The starting design was an antibody Fv modelled against a GNAT-family acetyltransferase from Bacillales. Its heavy-chain loops lay along a target loop and reached a neighbouring helix and strands, while its light chain met the end of that helix. All structures and outcomes described here were computed, with each interface assessed in a predicted complex, and none was measured. Numbering runs sequentially along each chain.

Target sequence: MKLITTNINLHALGFYQKRGYRIVKIIQNAVPKAREIKPGIPLVAENGIPICDEILLKNTLGKKKPRF

Starting design: VH: EVQLVESGAEVKKPGASVKVSCKASGYTLISYYLHWVRQAPGQRLEWMGWINPLEGTAKYSQKFQDRVTITRDTSASTAYMELSSLRSEDTAIYYCARLDDSYDGTDLYGYTRGFAYWGQGTLVTVSS VL: QSALTQPASVSGSPGQSITISCTGTSSDVGSMDYVSWFQQHPGKAPKLMLYDASNRASGVSSRFSGSKSGNTASLTISGLQAEDEADYYCSSYIRGIGFVFGGGTKLTVL

Heavy-chain CDR-H1 and CDR-H2 gathered around target Pro42, Leu43 and Val44. CDR-H3 stretched from target Lys38, Gly40 and Ile41 across to Thr6, Asn9 and Glu54, and the light chain met target Glu36, Ile37 and Pro39. Each mutant was compared with the parent, the best design up to that point.

Heavy-chain Y32N + light-chain Y34S ranked about level with the parent. Heavy-chain Tyr32 had rested on target Pro42, which asparagine only grazed. Light-chain Tyr34 had hydrogen-bonded to the backbone of target Ile37 and touched Lys38 and Pro39, whereas the short serine made no lasting contact. Heavy-chain Tyr33 newly reached target Pro39, perhaps offsetting these losses. Neither replacement was kept.

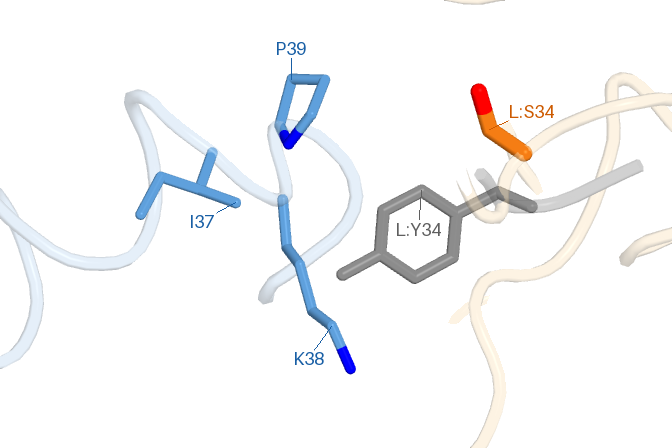
Light-chain Y34S beside target Ile37, Lys38 and Pro39, with the old side chain gray, the new one orange and the target blue. Only one of the repeated predictions is pictured each time, with dashes for its possible hydrogen bonds; some don't hold up in repeat predictions, and the text doesn't count them.

Heavy-chain Y32V was predicted to bind worse and was dropped. Valine still touched target Pro42, and heavy-chain Tyr33 again gained Pro39. The losses lay in CDR-H3, where heavy-chain Tyr103 let go of target Thr6 and Ile8, and Gly105 lost its backbone hydrogen bond to target Asn9. Since asparagine had been tolerated in the previous pair, the branched valine may have mattered more than the missing ring.

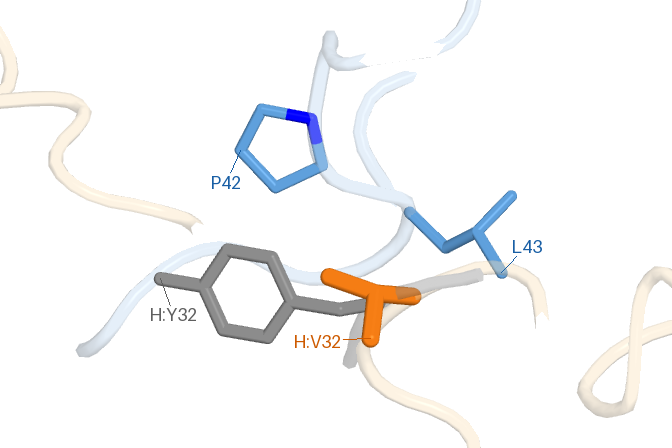
Heavy-chain Y32V beside target Pro42 and Leu43.

With heavy-chain L54V + T106M, predicted affinity fell sharply. Heavy-chain Leu54 had covered a hydrophobic patch of target Leu43, Val44 and Pro50, while Thr106 only brushed target Asn9. Valine has less reach than leucine, and methionine is longer and less polar than threonine. The mutant could not be placed reliably on the target, so no contacts explain the fall, and the pair was discarded.

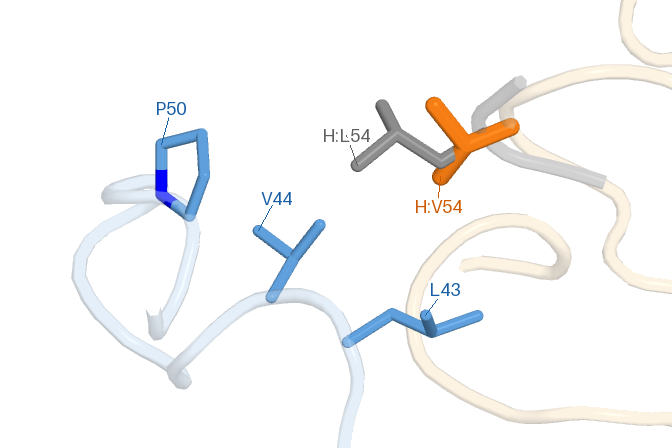
Heavy-chain L54V with target Leu43, Val44 and Pro50.

Heavy-chain L108Y + Y109G left the ranking essentially unchanged. Heavy-chain Tyr109 had lain against target Ala34 and Lys38 and hydrogen-bonded to Glu54; glycine kept only the backbone bond to Lys38. The new Tyr108 retained leucine's contacts with target Thr6, Val31 and Ile41 and took over Ala34 and the bond to Glu54. One large side chain could apparently do much of the work of two here. The parent was retained.

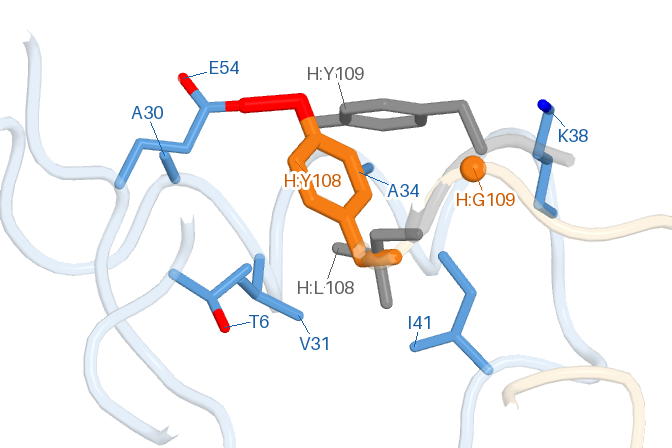
Heavy-chain L108Y + Y109G among target Thr6, Val31, Ala34, Lys38, Ile41 and Glu54.

Heavy-chain D101H ranked better and became the parent. Aspartate had touched only target Gly40. Histidine hydrogen-bonded to the Gly40 backbone and spread over Ile41 and Pro42, and a ring that is both flat and polar probably suits this mix of exposed backbone and nonpolar surface. Nearby, heavy-chain Leu99 gained target Pro39 and Gly40, and heavy-chain Asp107 formed a salt bridge with target Lys38. The improvement came even though heavy-chain Tyr103 lost its hold on target Thr6, Ile8 and Pro42.

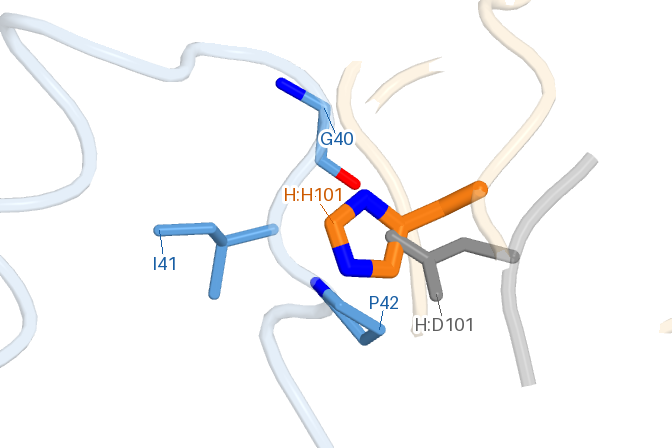
Heavy-chain D101H against target Gly40, Ile41 and Pro42.

Heavy-chain G110D + light-chain Y93W was a far poorer predicted binder. Light-chain Trp93 reproduced the tyrosine's contacts with target Glu36, Ile37 and Pro39. Heavy-chain Asp110 traded glycine's backbone hydrogen bond to target Lys38 for a salt bridge, but Asp107 lost its own bridge to that lysine. Heavy-chain His101 also lost its bond to target Gly40, and Leu54 left target Leu43. New contacts from heavy-chain Gly105 and Tyr109 evidently did not compensate. Either added bulk could have disturbed the fit, and neither was kept.

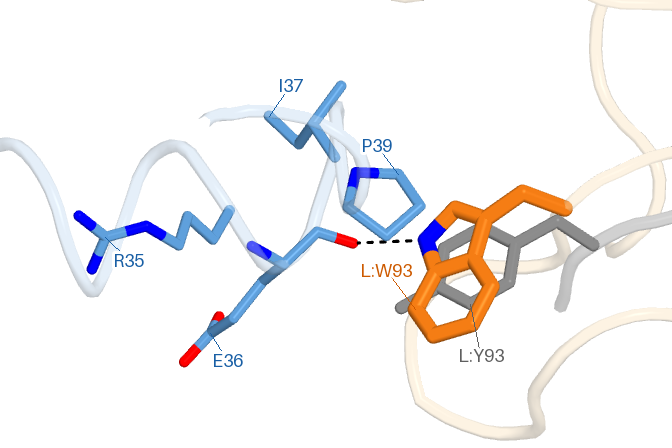
Light-chain Y93W beside target Arg35, Glu36, Ile37 and Pro39.

Predicted affinity fell with heavy-chain Y109I + G110A. In this parent, heavy-chain Tyr109 filled the space among target Thr6, Val31, Ala34 and Ile41 and hydrogen-bonded to Glu54. Isoleucine gave up all of that and merely skimmed target Lys38. Alanine lost glycine's backbone bond to Lys38, and the salt bridge from heavy-chain Asp107 went too. Unlike in L108Y + Y109G, no neighbour took over the tyrosine's contacts, which may explain the difference. The pair was set aside.

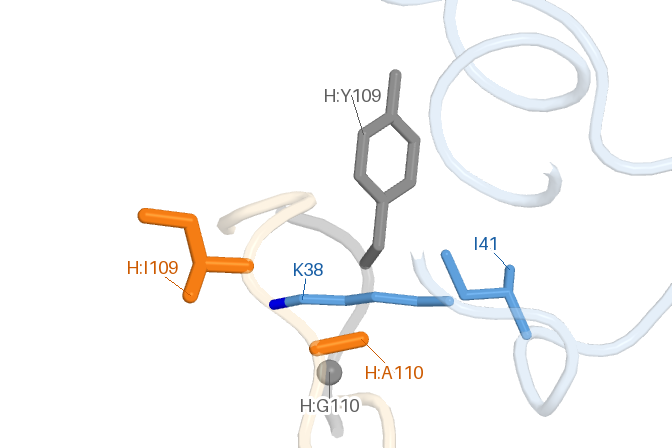
Heavy-chain Y109I + G110A near target Lys38 and Ile41, with the old binder laid onto the new pose.

Light-chain Y93K ranked worse and was not kept. Lysine preserved the hydrogen bond to the target Glu36 backbone and still touched Ile37 and Pro39, but it no longer lay against Glu36 and formed no salt bridge with it. Light-chain Arg95 also lost target Ile37. A broad ring seems to cover this helix end better than a flexible charged chain.

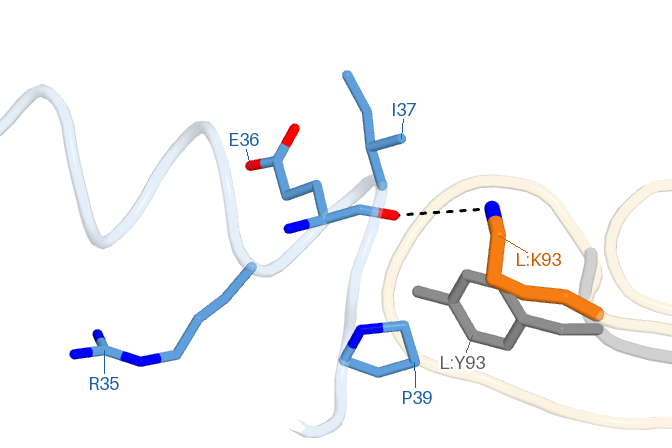
Light-chain Y93K beside target Arg35, Glu36, Ile37 and Pro39.

Heavy-chain T112D + light-chain R95K was predicted to bind better, and both replacements were carried forward. Heavy-chain Asp112 kept threonine's hydrogen bond to the target Gly40 backbone and extended its contact to Lys38 and Pro39. A negative charge near that lysine may have helped, although no salt bridge appeared. Light-chain Lys95 stayed on target Glu36 but gave up arginine's contact with Ile37. Because the two changed together, the gain cannot be assigned to either.

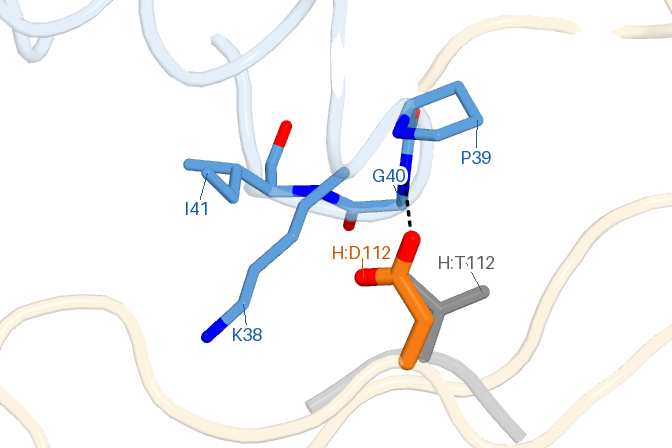
Heavy-chain T112D beside target Lys38, Pro39, Gly40 and Ile41.

Heavy-chain D112M made little difference to predicted affinity. Methionine lay along target Lys38, Pro39 and Gly40 without the hydrogen bond, and heavy-chain His101 lost target Ile41. Neither the charge nor that bond was therefore indispensable in this parent, possibly because a flexible nonpolar chain could cover the same surface. Asp112 stayed.

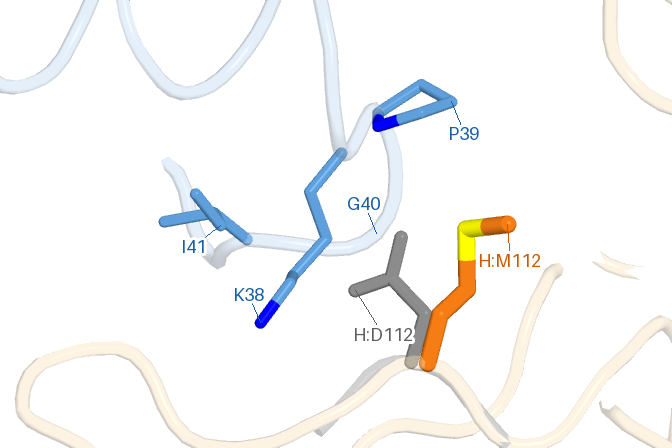
Heavy-chain D112M beside target Lys38, Pro39, Gly40 and Ile41.

Heavy-chain S31A also ranked about the same. This CDR-H1 position hydrogen-bonded to target Leu43 from backbone to backbone, which alanine did just as serine had. The hydroxyl thus appeared to add little, and the parent remained unchanged.

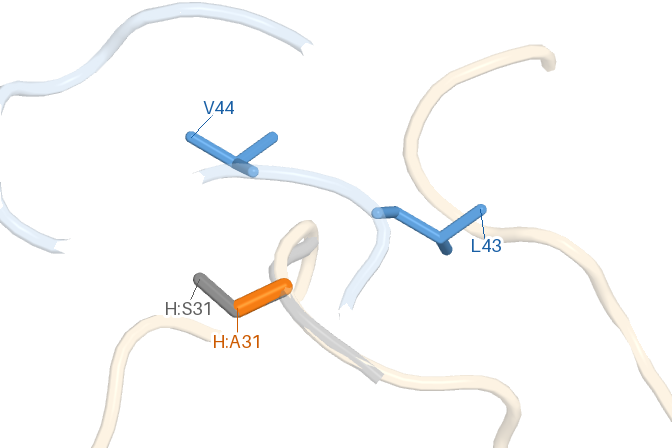
Heavy-chain S31A beside target Leu43 and Val44.

Heavy-chain Y103N + Y109T was a better predicted binder and became the parent. Heavy-chain Tyr103 had been only loosely in touch with target Pro42 and Ile51, so asparagine gave up little. Threonine, however, surrendered the contacts of Tyr109 with target Val31, Ala34, Ile41 and Glu54, and the salt bridge between heavy-chain Asp107 and target Lys38 disappeared.

The loop appeared to settle differently in return. The backbones of heavy-chain Gly105 and Thr106 formed hydrogen bonds with the target strand at Thr5 and Thr6. Heavy-chain Leu108 left target Ile4 and Thr5 and now sat against Val31, Ala34 and Glu54, where the tyrosine had been. The smaller residues may together have made room for this arrangement.

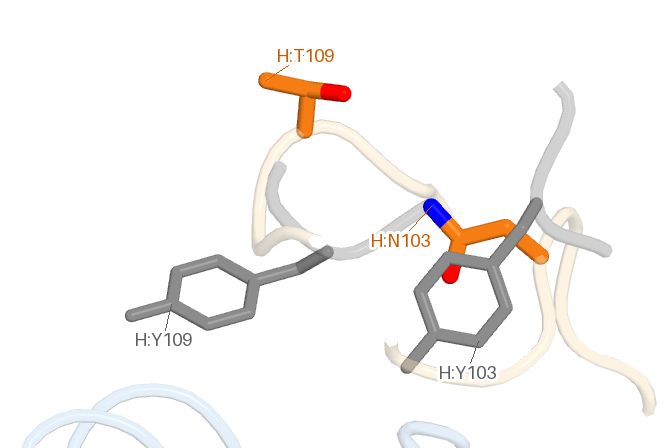
Heavy-chain Y103N + Y109T, with the old binder laid onto the new pose and no target residue close enough to be drawn.

Heavy-chain S31G + D112Q was predicted to bind worse. Glycine preserved the backbone bond to target Leu43, while glutamine kept the bond to Gly40 and added contact with Pro39. Further along the interface, heavy-chain Leu108 gained target Ile41 but lost its backbone hydrogen bond to Lys38. That shift, or extra flexibility from the glycine, could account for the decline, and the pair was dropped.

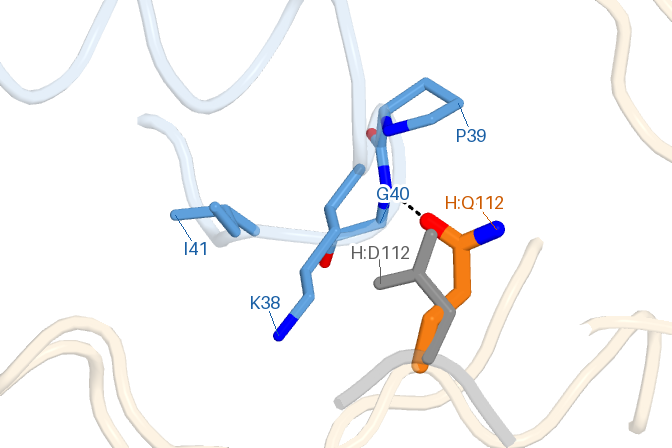
Heavy-chain D112Q, from S31G + D112Q, beside target Lys38, Pro39, Gly40 and Ile41.

The mutant with heavy-chain I30V + D112Q ranked worse as well and was not kept. The shorter valine loosened isoleucine's contact with target Val44, although heavy-chain Ser31 gained a hydrogen bond to the Val44 backbone. Glutamine behaved as before, and heavy-chain Leu108 again lost its bond to target Lys38. This repeated loss casts suspicion on Gln112, though it was never tested alone.

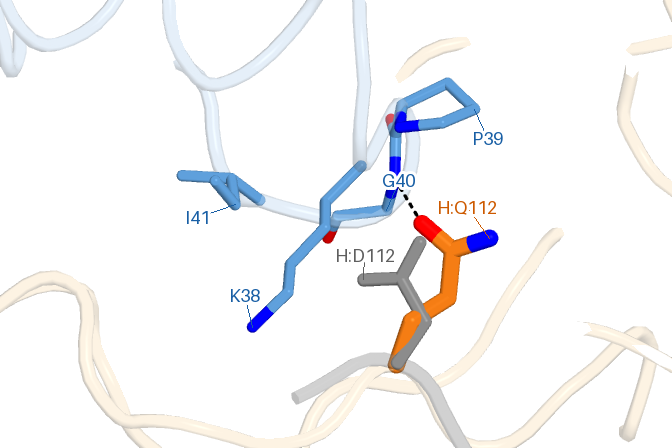
Heavy-chain D112Q, from I30V + D112Q, beside target Lys38, Pro39, Gly40 and Ile41.

Predicted affinity held steady with heavy-chain N52H + light-chain K95R. Histidine touched target Leu43 as asparagine had, and the restored arginine regained Ile37 and formed a salt bridge with Glu36. Heavy-chain Ser31 gained a bond to target Val44, but Leu54 slipped off target Leu43. Gains and losses may have cancelled, and the parent stayed.

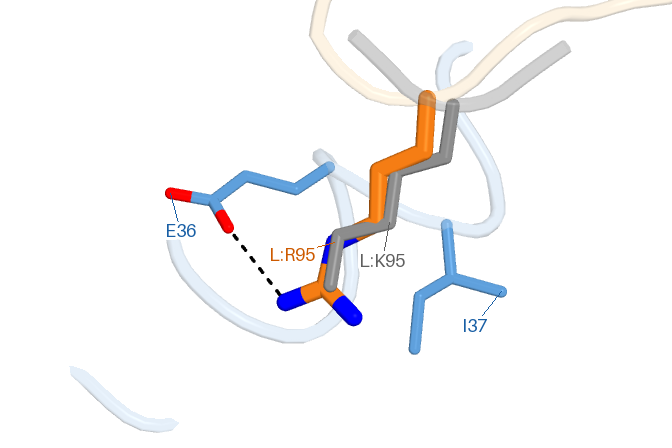
Light-chain K95R beside target Glu36 and Ile37.

Heavy-chain L108H + light-chain Y93K ranked far worse, and the mutant had no dependable modelled position on the target. Heavy-chain Leu108 had been nestled among target Thr6, Ala30, Val31, Ala34 and Glu54, and light-chain Tyr93 had covered Glu36, Ile37 and Pro39. Y93K had already been unfavourable alone. A polar histidine in the largely nonpolar site may have added to the damage, but no contacts could confirm this. Both were discarded.

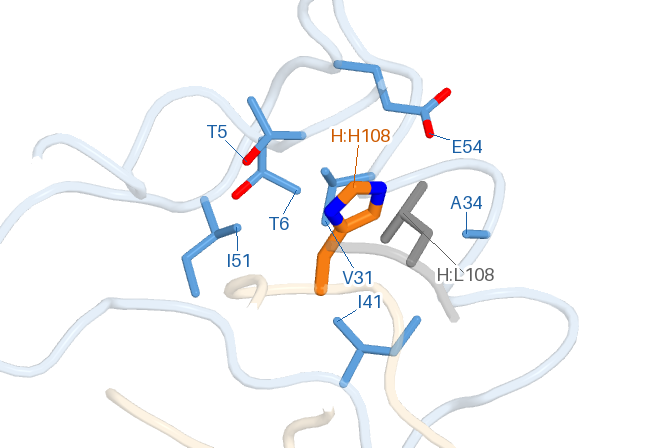
Heavy-chain L108H, laid onto the parent's pose, among target Thr6, Val31, Ala34, Ile41 and Glu54.

Heavy-chain D107E + T109P was predicted to bind much worse and was dropped. Both original residues had been marginal contacts, Asp107 near target Ile4 to Thr6 and Thr109 near target Lys38. Glutamate made no stable contact, and proline leaned on Lys38. The larger change was in their neighbours, as heavy-chain Thr106 lost its backbone bonds to target Thr6 and Leu108 lost its bond to Lys38. Proline restricts the backbone and could have distorted the loop, though the glutamate may share the blame.

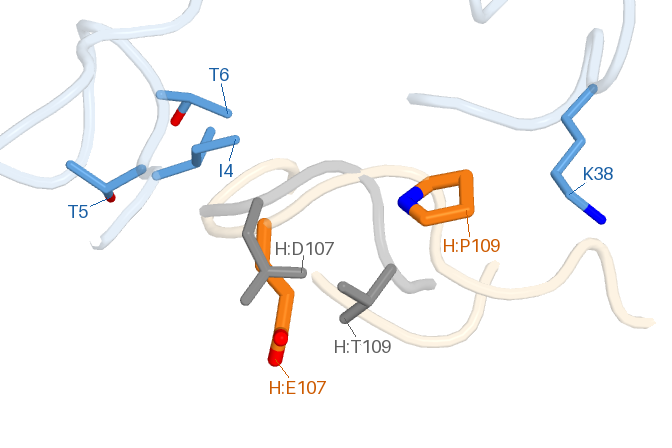
Heavy-chain D107E + T109P near target Ile4, Thr5, Thr6 and Lys38.

Heavy-chain D112L caused a steep fall in predicted affinity and was not kept. Leucine touched target Lys38 and Pro39 but lost both the hydrogen bond to Gly40 and all contact with it. Methionine had done without that bond in an earlier parent while still covering Gly40, so leucine's branched shape may have fitted poorly against this turn.

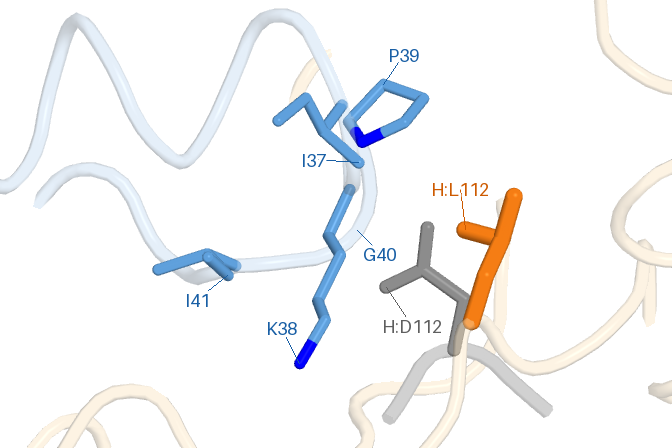
Heavy-chain D112L beside target Ile37, Lys38, Pro39, Gly40 and Ile41.

The best design carried heavy-chain D101H + Y103N + Y109T + T112D and light-chain R95K. It ranked far better than the starting design, and its interface was predicted with confidence.

Final design: VH: EVQLVESGAEVKKPGASVKVSCKASGYTLISYYLHWVRQAPGQRLEWMGWINPLEGTAKYSQKFQDRVTITRDTSASTAYMELSSLRSEDTAIYYCARLDHSNDGTDLTGYDRGFAYWGQGTLVTVSS VL: QSALTQPASVSGSPGQSITISCTGTSSDVGSMDYVSWFQQHPGKAPKLMLYDASNRASGVSSRFSGSKSGNTASLTISGLQAEDEADYYCSSYIKGIGFVFGGGTKLTVL

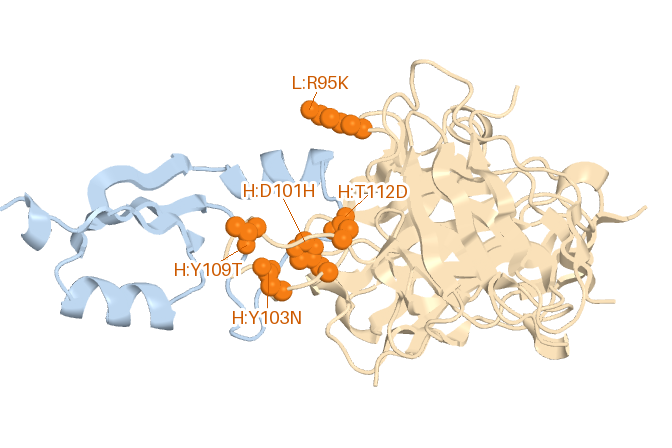
The whole final complex, with the target pale blue, the binder pale orange and the side chains that differ from the start shown as orange spheres.

For this target, the predictions favor close cover of the loop from Lys38 to Val44. At heavy-chain position 101 they favor histidine, a polar ring lying over target Gly40 to Pro42, and this was the only replacement to improve the ranking alone. Heavy-chain position 112 did well with aspartate reaching the Gly40 backbone, tolerated methionine in one parent and fared badly with leucine. Target Leu43 and Val44 were held by nonpolar heavy-chain Ile30, Tyr33 and Leu54 and by the backbone at position 31. On the light chain, the favored arrangement was Tyr93 over target Glu36, Ile37 and Pro39, with either lysine or arginine at position 95.

The predictions also favor a large, mostly nonpolar side chain against target Val31 and Ala34, supplied in the end by heavy-chain Leu108. Smaller polar residues at heavy-chain positions 103 and 109 together accompanied backbone bonding from Gly105 and Thr106 to the target strand, and Gly110 kept its backbone bond to target Lys38. The replacements to avoid are heavy-chain Y32V and D112L and light-chain Y93K. Proline at heavy-chain 109, any side chain at 110, glutamine at 112, histidine at 108 and shorter residues at 30 or 54 deserve caution, although each was tested only in combination. A new salt bridge was no guarantee of higher predicted affinity, and mutants that broke CDR-H3's backbone hydrogen bonds generally ranked worse.